The surface this nanobody covers on Hfq, a bacterial RNA-binding protein, runs from the end of a helix across several strands and their loops. It is rich in arginines, with a few acidic residues among them.

Target sequence: MPFKLQETFLNTARKQRIRVSIYLVNGIRLQGRIRSFDTYTILLDDGRNQTLVFKHAITTIIPSERIEFKFLGGGEEQQGAEAGTQTAEGEIDPNAL

Starting nanobody: EVKLVESGGGLVQPGGSLRLSCAASGSGSNFDIMGWYRQTPGKQRDLVADITSRGNPWYGDSVKGRFTISRDNTKNTVYLQMNSLKPEDTAVYYCYGEDPIYKKYWGQGTQVTVSS

A model of the two together, with the target as the first chain:
């Protein structure tokens, strides 16, 4: 499975409850935690209000904590020298532990 | 069953200090976020401060620099040290927790009154 940087960044920040600052093209800064997102939007929650932010209006997203990416994708070699039977996601899976 | 029990509220003079504690107990009280909201009559609850299980805190603008949130994961307890208290800080303070599936839990609240 190919690594998708945007999706992985947003989903990691969401799961770990990392607060982010979102800077808009008009210079406004929004802060909060990402509750959900899809292809075009991010739902941001600051504890008082929810804001649906359209991704095309965003210049930068700054997390309050370093986002740590665990290795995803190619796991170990398929059974060494044996028939490769690895499917695209092997032992999840919790690769994302 | 999950419980959140606050303590440490009371009456204090302006400029004084209080320390709130909130102990979480019960099966399912593994919270990704713990924190404090406060509410005055006729207004919505305001987020005062929260802290992740990794120890990363956040503070509302009106309390930053005066309040310190901390958390002891081994005791499943969150603390709010409130310094330089102002009359505007008078409110019922509610302990808050959010678990890994985003379920929200609230304490019953403790009154803090700052009066000269």
């Amino acid at each position: 499975m190919p690594f998708k940087l945007q999706e992985t960044f947003l989903n990691t920040a969401r799961k770990q409850r990392i607060r982010v600052s979102i800077y808009l093209v008009n210079g406004i800064r929004l802060q909060g935690r990402i509750r959900s997102f899809d292809t075009y939007t991010i739902l941001l929650d600051d504890g008082r209000n929810q804001t649906l932010v359209f991704k095309h209006a965003i210049t930068t997203i700054i997390p309050s904590e370093r986002i740590e990416f665990k290795f995803l994708g190619g796991g170990e070699e398929q059974q060494g020298a044996e028939a490769g039977t690895q499917t695209a996601e092997g032992e999840i899976d919790p690769n994302a532990l | 069953e999950v419980k959140l029990v606050e303590s440490g509220g009371g009456l204090v003079q302006p400029g004084g200090s209080l320390r709130l504690s909130c102990a979480a107990s019960g099966s399912g009280s593994n919270f990704d976020i713990m924190g404090w909201y406060r509410q005055t009559p006729g207004k919505q609850r305001d987020l005062v401060a929260d802290i992740t299980s990794r120890g990363n805190p956040w503070y509302g603008d009106s309390v930053k620099g005066r309040f310190t949130i901390s958390r002891d994961n081994t005791k499943n307890t969150v603390y709010l040290q409130m310094n330089s208290l102002k009359p505007e800080d008078t409110a019922v303070y509610y302990c808050y927790g959010e678990d890994p599936i985003y379920k929200k839990y609230w304490g019953q609240g403790t009154q803090v009154t700052v009066s000269s």

All structures and binding outcomes here are computed, not measured. Residues are numbered sequentially along each chain, not by an antibody scheme. Each step makes one or two swaps in the working design, meaning the best binder so far, and is compared with it.

### Step 1: Glu98 and Asp99

When Glu98→Asp/Asp99→Glu is introduced in CDR3, the predicted complex is weaker. Glu98 forms salt bridges with target Arg17 and Arg35, and Asp99 makes a backbone hydrogen bond to that same Arg17. The variant cannot be placed reliably. A shorter acid at 98 may lack reach, but either swap could be responsible.

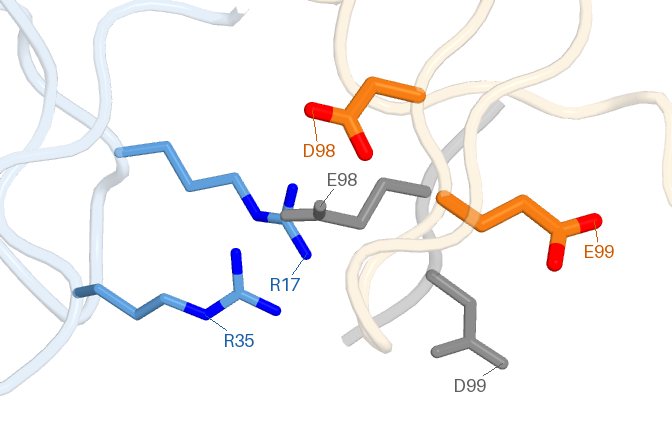
Glu98→Asp/Asp99→Glu beside target Arg17 and Arg35, with old side chains gray, new ones orange and target residues blue. Dashes in these pictures mark polar contacts in a single prediction; only those that persist from model to model count as bonds in the text.

### Step 2: Asp32

The Asp32→Glu variant should bind about as well as the working design. This CDR1 residue still rests against target Arg17 but loses its salt bridge to it, suggesting that the bridge matters little. The swap is not kept.

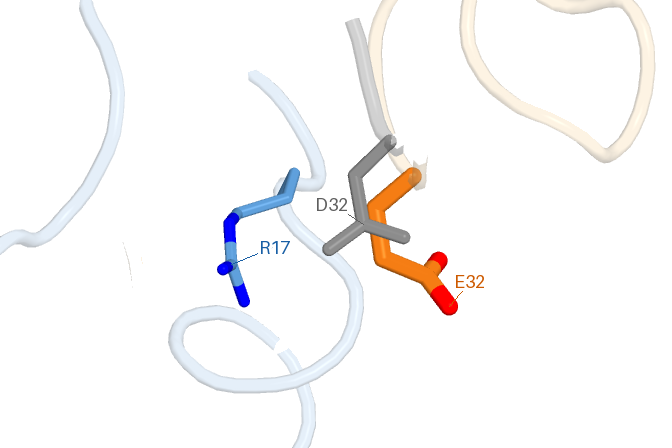
Asp32→Glu beside target Arg17.

### Step 3: Arg54 and Trp58

As for Arg54→Lys/Trp58→Leu in CDR2, the prediction is looser binding. Arg54 lies against target Gln16, hydrogen-bonds to its backbone and pairs with target Glu65, while Trp58 covers target Arg19. No dependable pose emerges. Both swaps give up a flat group, guanidinium or indole, and either loss might matter.

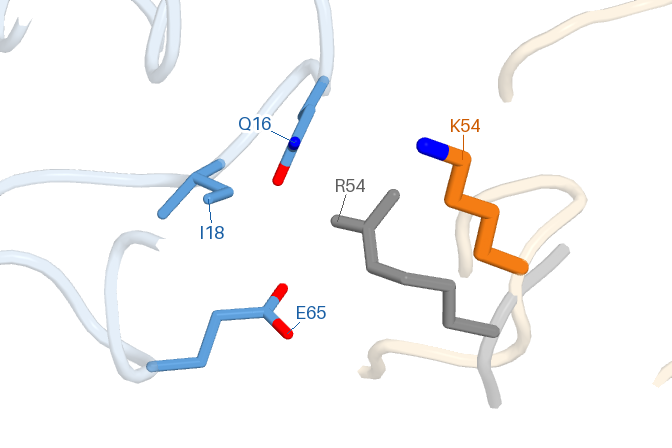
Arg54→Lys with target Gln16, Ile18 and Glu65.

### Step 4: Ile33

The modelled interface with Ile33→Arg is far worse. In CDR1, Ile33 sits against target Arg17 and Arg33. A third positive charge there would plausibly be repelled, though there is no trustworthy structure to confirm it.

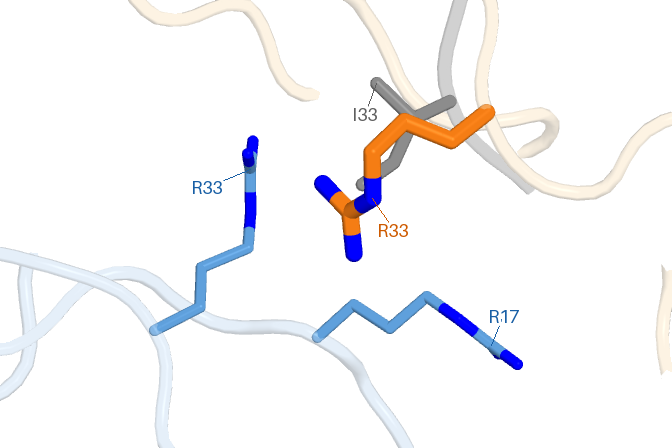
Ile33→Arg with target Arg17 and Arg33.

### Step 5: Trp58 and Asp99

With Trp58→Glu/Asp99→Glu, the computed complex is far weaker. The original residues meet target Arg19 and Arg17 respectively, and where their replacements sit is uncertain. An acid facing arginine sounds attractive, but it may not make up for a lost ring.

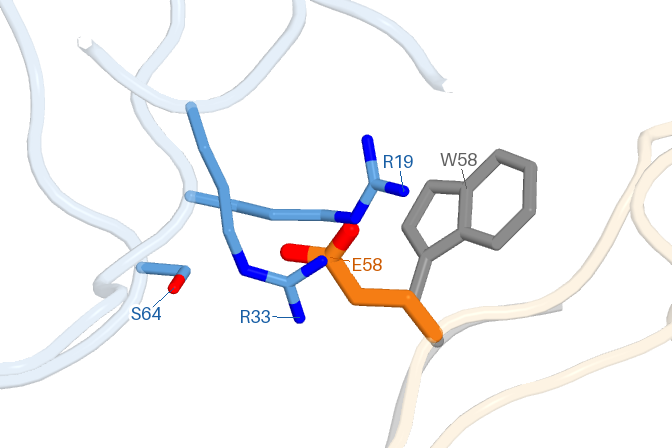
Trp58→Glu, laid onto the earlier pose, with target Arg19, Arg33 and Ser64.

### Step 6: Trp58 and Pro100

The Trp58→Asn/Pro100→Gln variant should bind less tightly. Pro100 in CDR3 only grazes target Arg17, whereas Trp58 lies against target Arg19. Asparagine offers much less surface, a possible explanation, although the variant has no reliable pose.

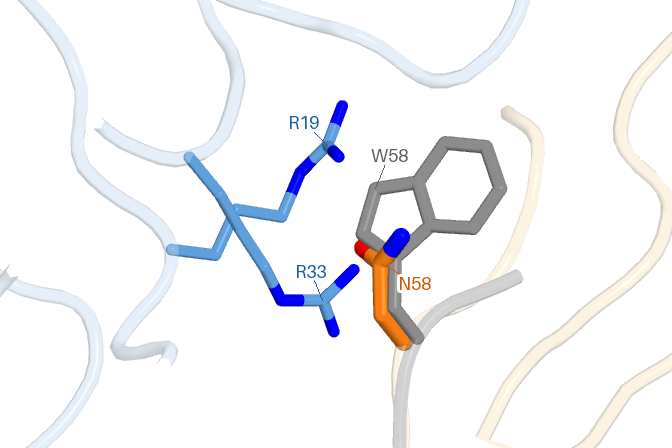
Trp58→Asn with target Arg19 and Arg33.

### Step 7: Asp32 and Arg54

For Asp32→Trp/Arg54→Lys, expect looser binding. Tryptophan cannot reproduce Asp32's salt bridge with target Arg17, and lysine may struggle to engage target Gln16 and Glu65 together as Arg54 does. The new contacts are uncertain, and neither swap is isolated.

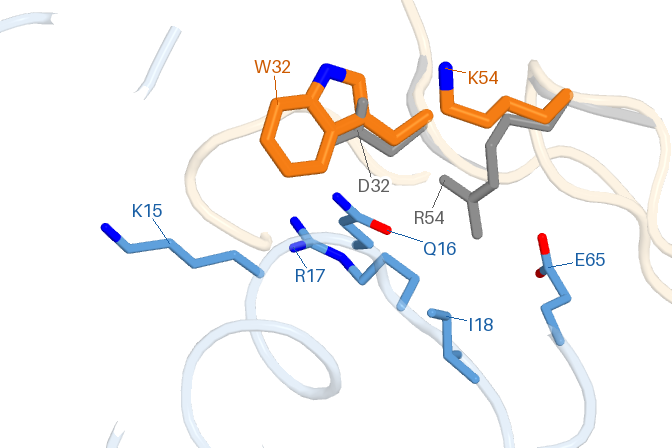
Asp32→Trp/Arg54→Lys, laid onto the earlier pose, with target Gln16, Arg17 and Glu65.

### Step 8: Asp50 and Trp58

The interface with Asp50→Glu/Trp58→Glu is predicted to be far worse. Asp50 in CDR2 bridges target Arg19 and Arg33, and Trp58 covers the first of these. The variant finds no convincing placement. Lengthening the acid, losing the ring or crowding two negative charges could each contribute.

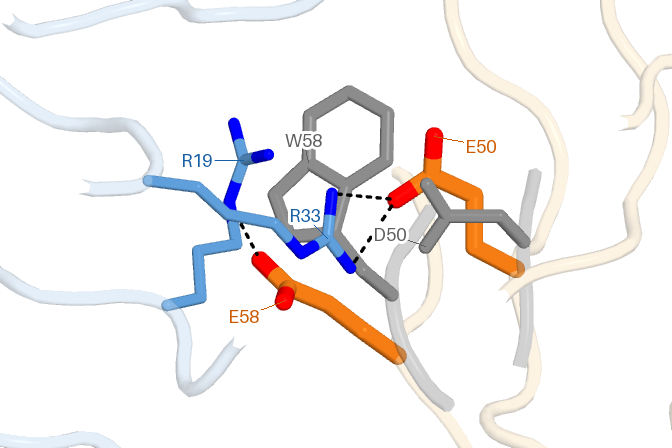
Asp50→Glu/Trp58→Glu with target Arg19 and Arg33.

### Step 9: Pro100

When Pro100→Gln is introduced alone, predicted binding is about the same. Glutamine merely brushes target Arg17, as proline does, and binder Asn56 gains a hydrogen bond to target Glu65. This points to Trp58→Asn as the likely problem in step 6. The starting nanobody remains the working design.

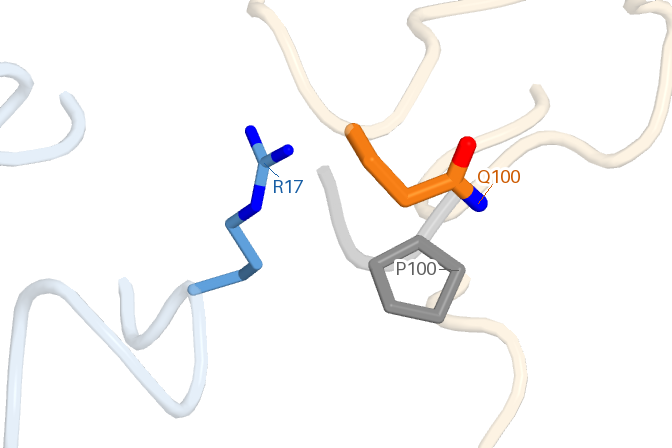
Pro100→Gln beside target Arg17.

### Step 10: Trp58 and Tyr102

The Trp58→Phe/Tyr102→Trp variant should bind more tightly, and it becomes the working design. Phe58 keeps a ring on target Arg19 and also meets target Gln31. In CDR3, Tyr102's hydrogen bonds to target Arg14 and Arg17 give way to broad Trp102 contact with target Arg17, Arg33, Ile34, Arg35 and Asp45. Aromatic faces generally suit arginine's flat, charged end.

The pose also shifts. Framework Tyr37 hydrogen-bonds to the backbone of target Asp46, and framework Asp61 pairs with target Arg29. Binder Lys104 escapes the like charge of target Arg35, while binder Glu98 loses its bridge to that arginine and approaches target Asp45. Neither swap can take sole credit.

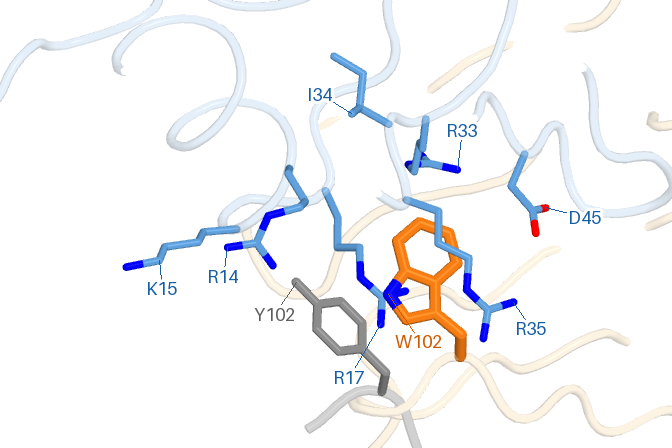
Tyr102→Trp with target Arg14, Arg17, Arg33, Ile34, Arg35 and Asp45.

### Step 11: Phe58

As for Phe58→Gln, predicted binding is far looser. The ring against target Arg19 and Gln31 is gone, and the binder can no longer be placed with confidence. This single swap suggests that position 58 needs an aromatic, consistent with the earlier leucine, glutamate and asparagine variants.

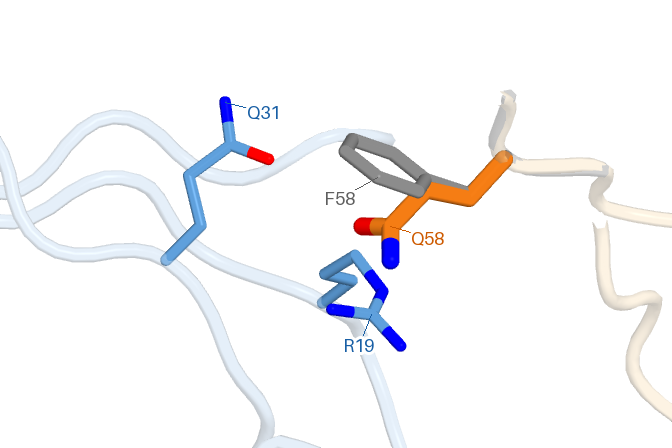
Phe58→Gln, laid onto the earlier pose, with target Arg19 and Gln31.

### Step 12: Trp102

The modelled interface with Trp102→Asn is worse. Asparagine hydrogen-bonds to target Arg17 and Arg35, but of tryptophan's wide packing it keeps only that against Arg35. Binder Glu98 regains its bridge to this arginine, and binder Lys104 is again uncomfortably near it. Coverage appears more valuable here than hydrogen bonds.

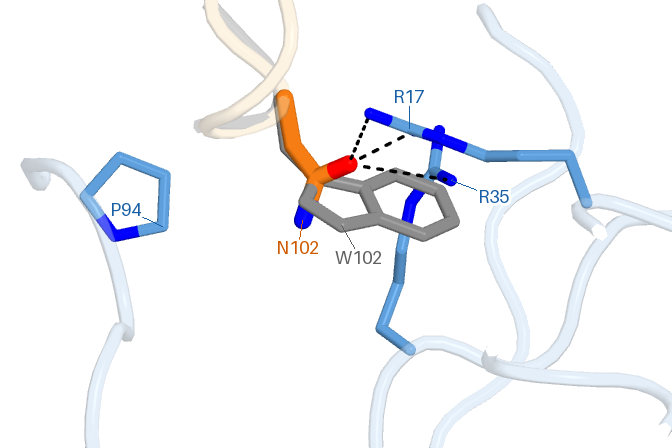
Trp102→Asn, with the old binder laid onto the new pose, beside target Arg17, Arg35 and Pro94.

### Step 13: Asn56 and Trp102

With Asn56→Arg/Trp102→Tyr, the computed complex is weaker. Asn56 in CDR2 simply touches target Glu65. Arg56 adds a salt bridge to it, contact with target Ile18 and a hydrogen bond to the backbone of target Gln16. However, binder Arg54 loses those same two polar links, so the arginines seem to compete.

Tyr102 hydrogen-bonds to target Arg17 but covers only that residue and target Arg35, and binder Glu98 loses its bridge to Arg17. Either swap could explain the decline.

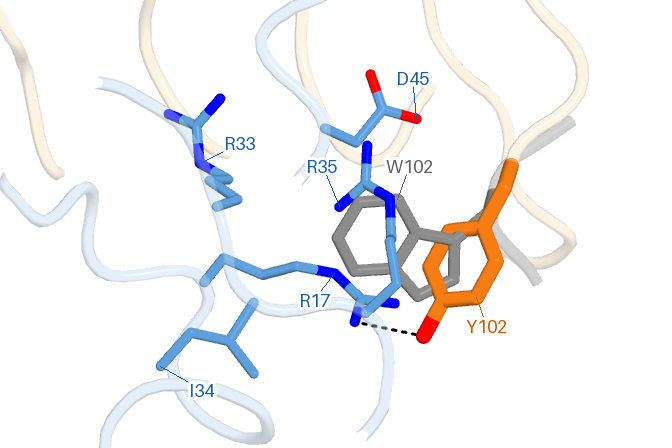
Trp102→Tyr with target Arg17, Arg33, Ile34, Arg35 and Asp45.

### Step 14: Arg54 and Lys104

The Arg54→Ser/Lys104→Tyr variant should bind far less tightly. In the working design, CDR3's Lys104 pairs with target Asp45 and rests on target Gly47, while Arg54 holds target Gln16 and Glu65. No reliable pose results, perhaps because two salt bridges are removed at once.

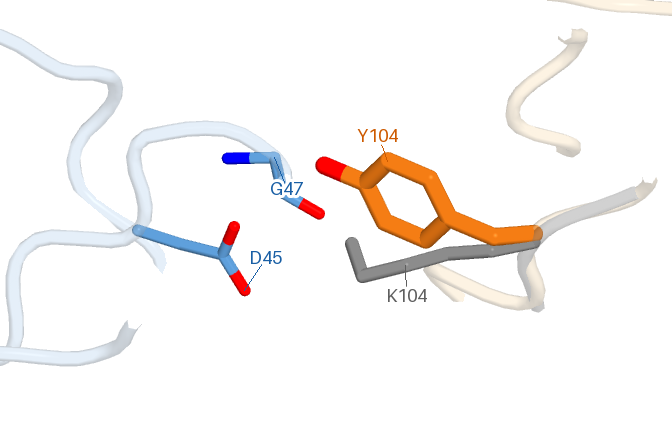
Lys104→Tyr, laid onto the earlier pose, with target Asp45 and Gly47.

### Step 15: Ile33

For Ile33→Val, the prediction is tighter binding, and the swap is kept. Valine is one carbon smaller and touches the same target residues, Arg17 and Arg33. The contacts do not explain the gain.

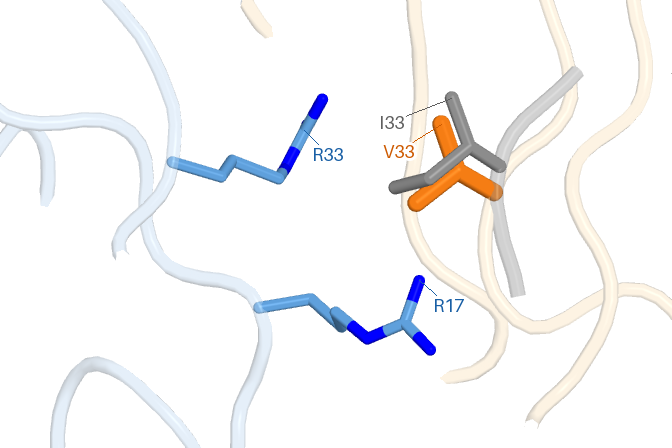
Ile33→Val with target Arg17 and Arg33.

### Step 16: Asp32 and Asp99

The interface with Asp32→Glu/Asp99→Gln is predicted to be better, and both swaps carry forward. Glu32 stays against target Arg17 without the salt bridge. Gln99 loses the backbone hydrogen bond and only skims that arginine, and binder Val33 no longer rests on it. These losses leave the improvement unexplained. Step 2 hints that Glu32 alone is not the cause, but that was a different background.

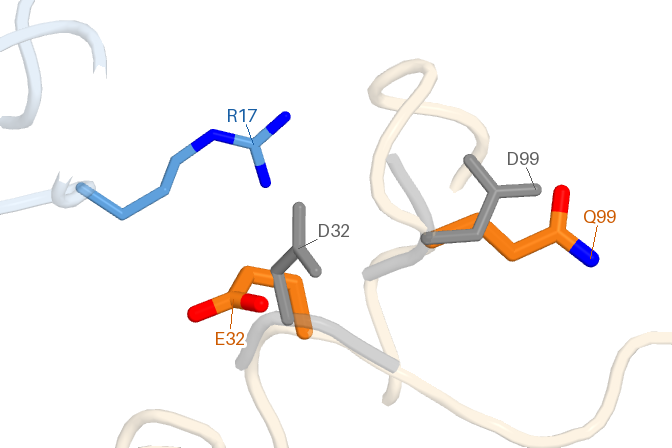
Asp32→Glu/Asp99→Gln beside target Arg17.

### Step 17: Arg54 and Ile101

When Arg54→Gly/Ile101→Gly is introduced, the predicted complex is weaker. Gly54 makes no lasting contact, giving up target Gln16 and Glu65. In CDR3, Ile101 just grazes target Arg17 and Arg35, and Gly101 only the latter.

At target Arg17, binder Glu32 trades packing for a salt bridge and binder Pro100 loses a backbone hydrogen bond. Binder Lys104 trades packing against target Gly47 for a hydrogen bond to its backbone. Losing Arg54 is a plausible cause, though a floppier CDR3 could contribute.

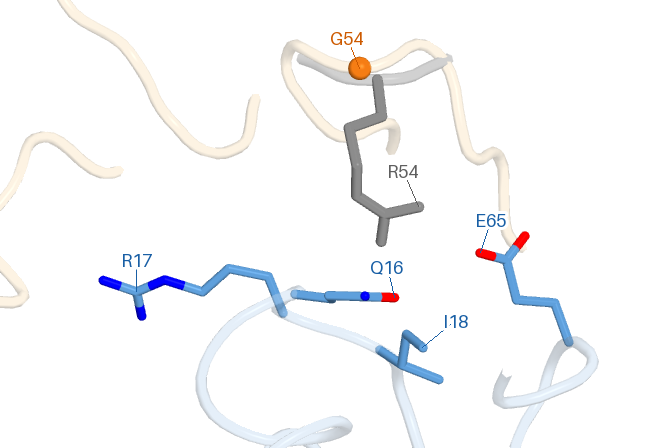
Arg54→Gly with target Gln16, Arg17, Ile18 and Glu65.

### The resulting design

The best design is the one from step 16, carrying Asp32→Glu/Ile33→Val/Trp58→Phe/Asp99→Gln/Tyr102→Trp. It is predicted to bind far better than the starting nanobody, with moderate confidence in the modelled interface.

Final sequence: EVKLVESGGGLVQPGGSLRLSCAASGSGSNFEVMGWYRQTPGKQRDLVADITSRGNPFYGDSVKGRFTISRDNTKNTVYLQMNSLKPEDTAVYYCYGEQPIWKKYWGQGTQVTVSS

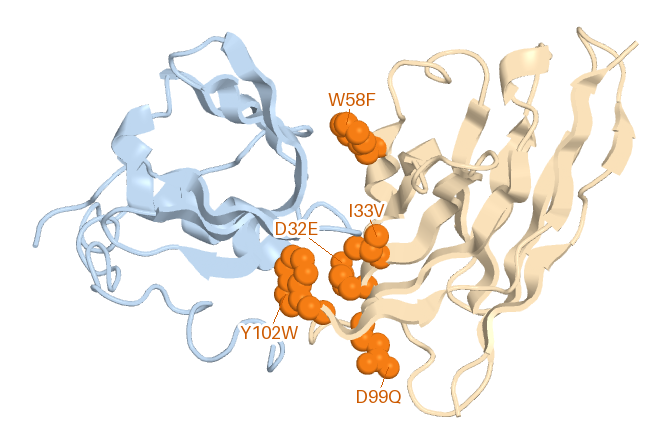
The whole final complex, with Hfq pale blue, the nanobody pale orange and side chains that differ from the start as orange spheres.

### What this surface wants

The predictions favor aromatic rings against Hfq's arginines: phenylalanine at binder position 58 over target Arg19, and tryptophan at 102 across target Arg17, Arg33 and Arg35. At binder position 33, they favor a small hydrophobic side chain.

Around these, the favored design keeps matched charges: binder Asp50 with target Arg19 and Arg33, binder Glu98 with target Arg17, binder Arg54 with target Glu65, and binder Lys104 with target Asp45. Their individual importance is less certain, since each is changed only alongside another swap. Binder positions 32 and 100 look more tolerant, and glutamine at 99 is favored together with Glu32.

The predictions argue against polar, nonaromatic side chains at binder positions 58 and 102, arginine at 33 and, more tentatively, replacing Arg54 or adding a rival arginine at 56. Basic as this surface is, the variants that trade a ring for an extra acid are predicted to fare far worse.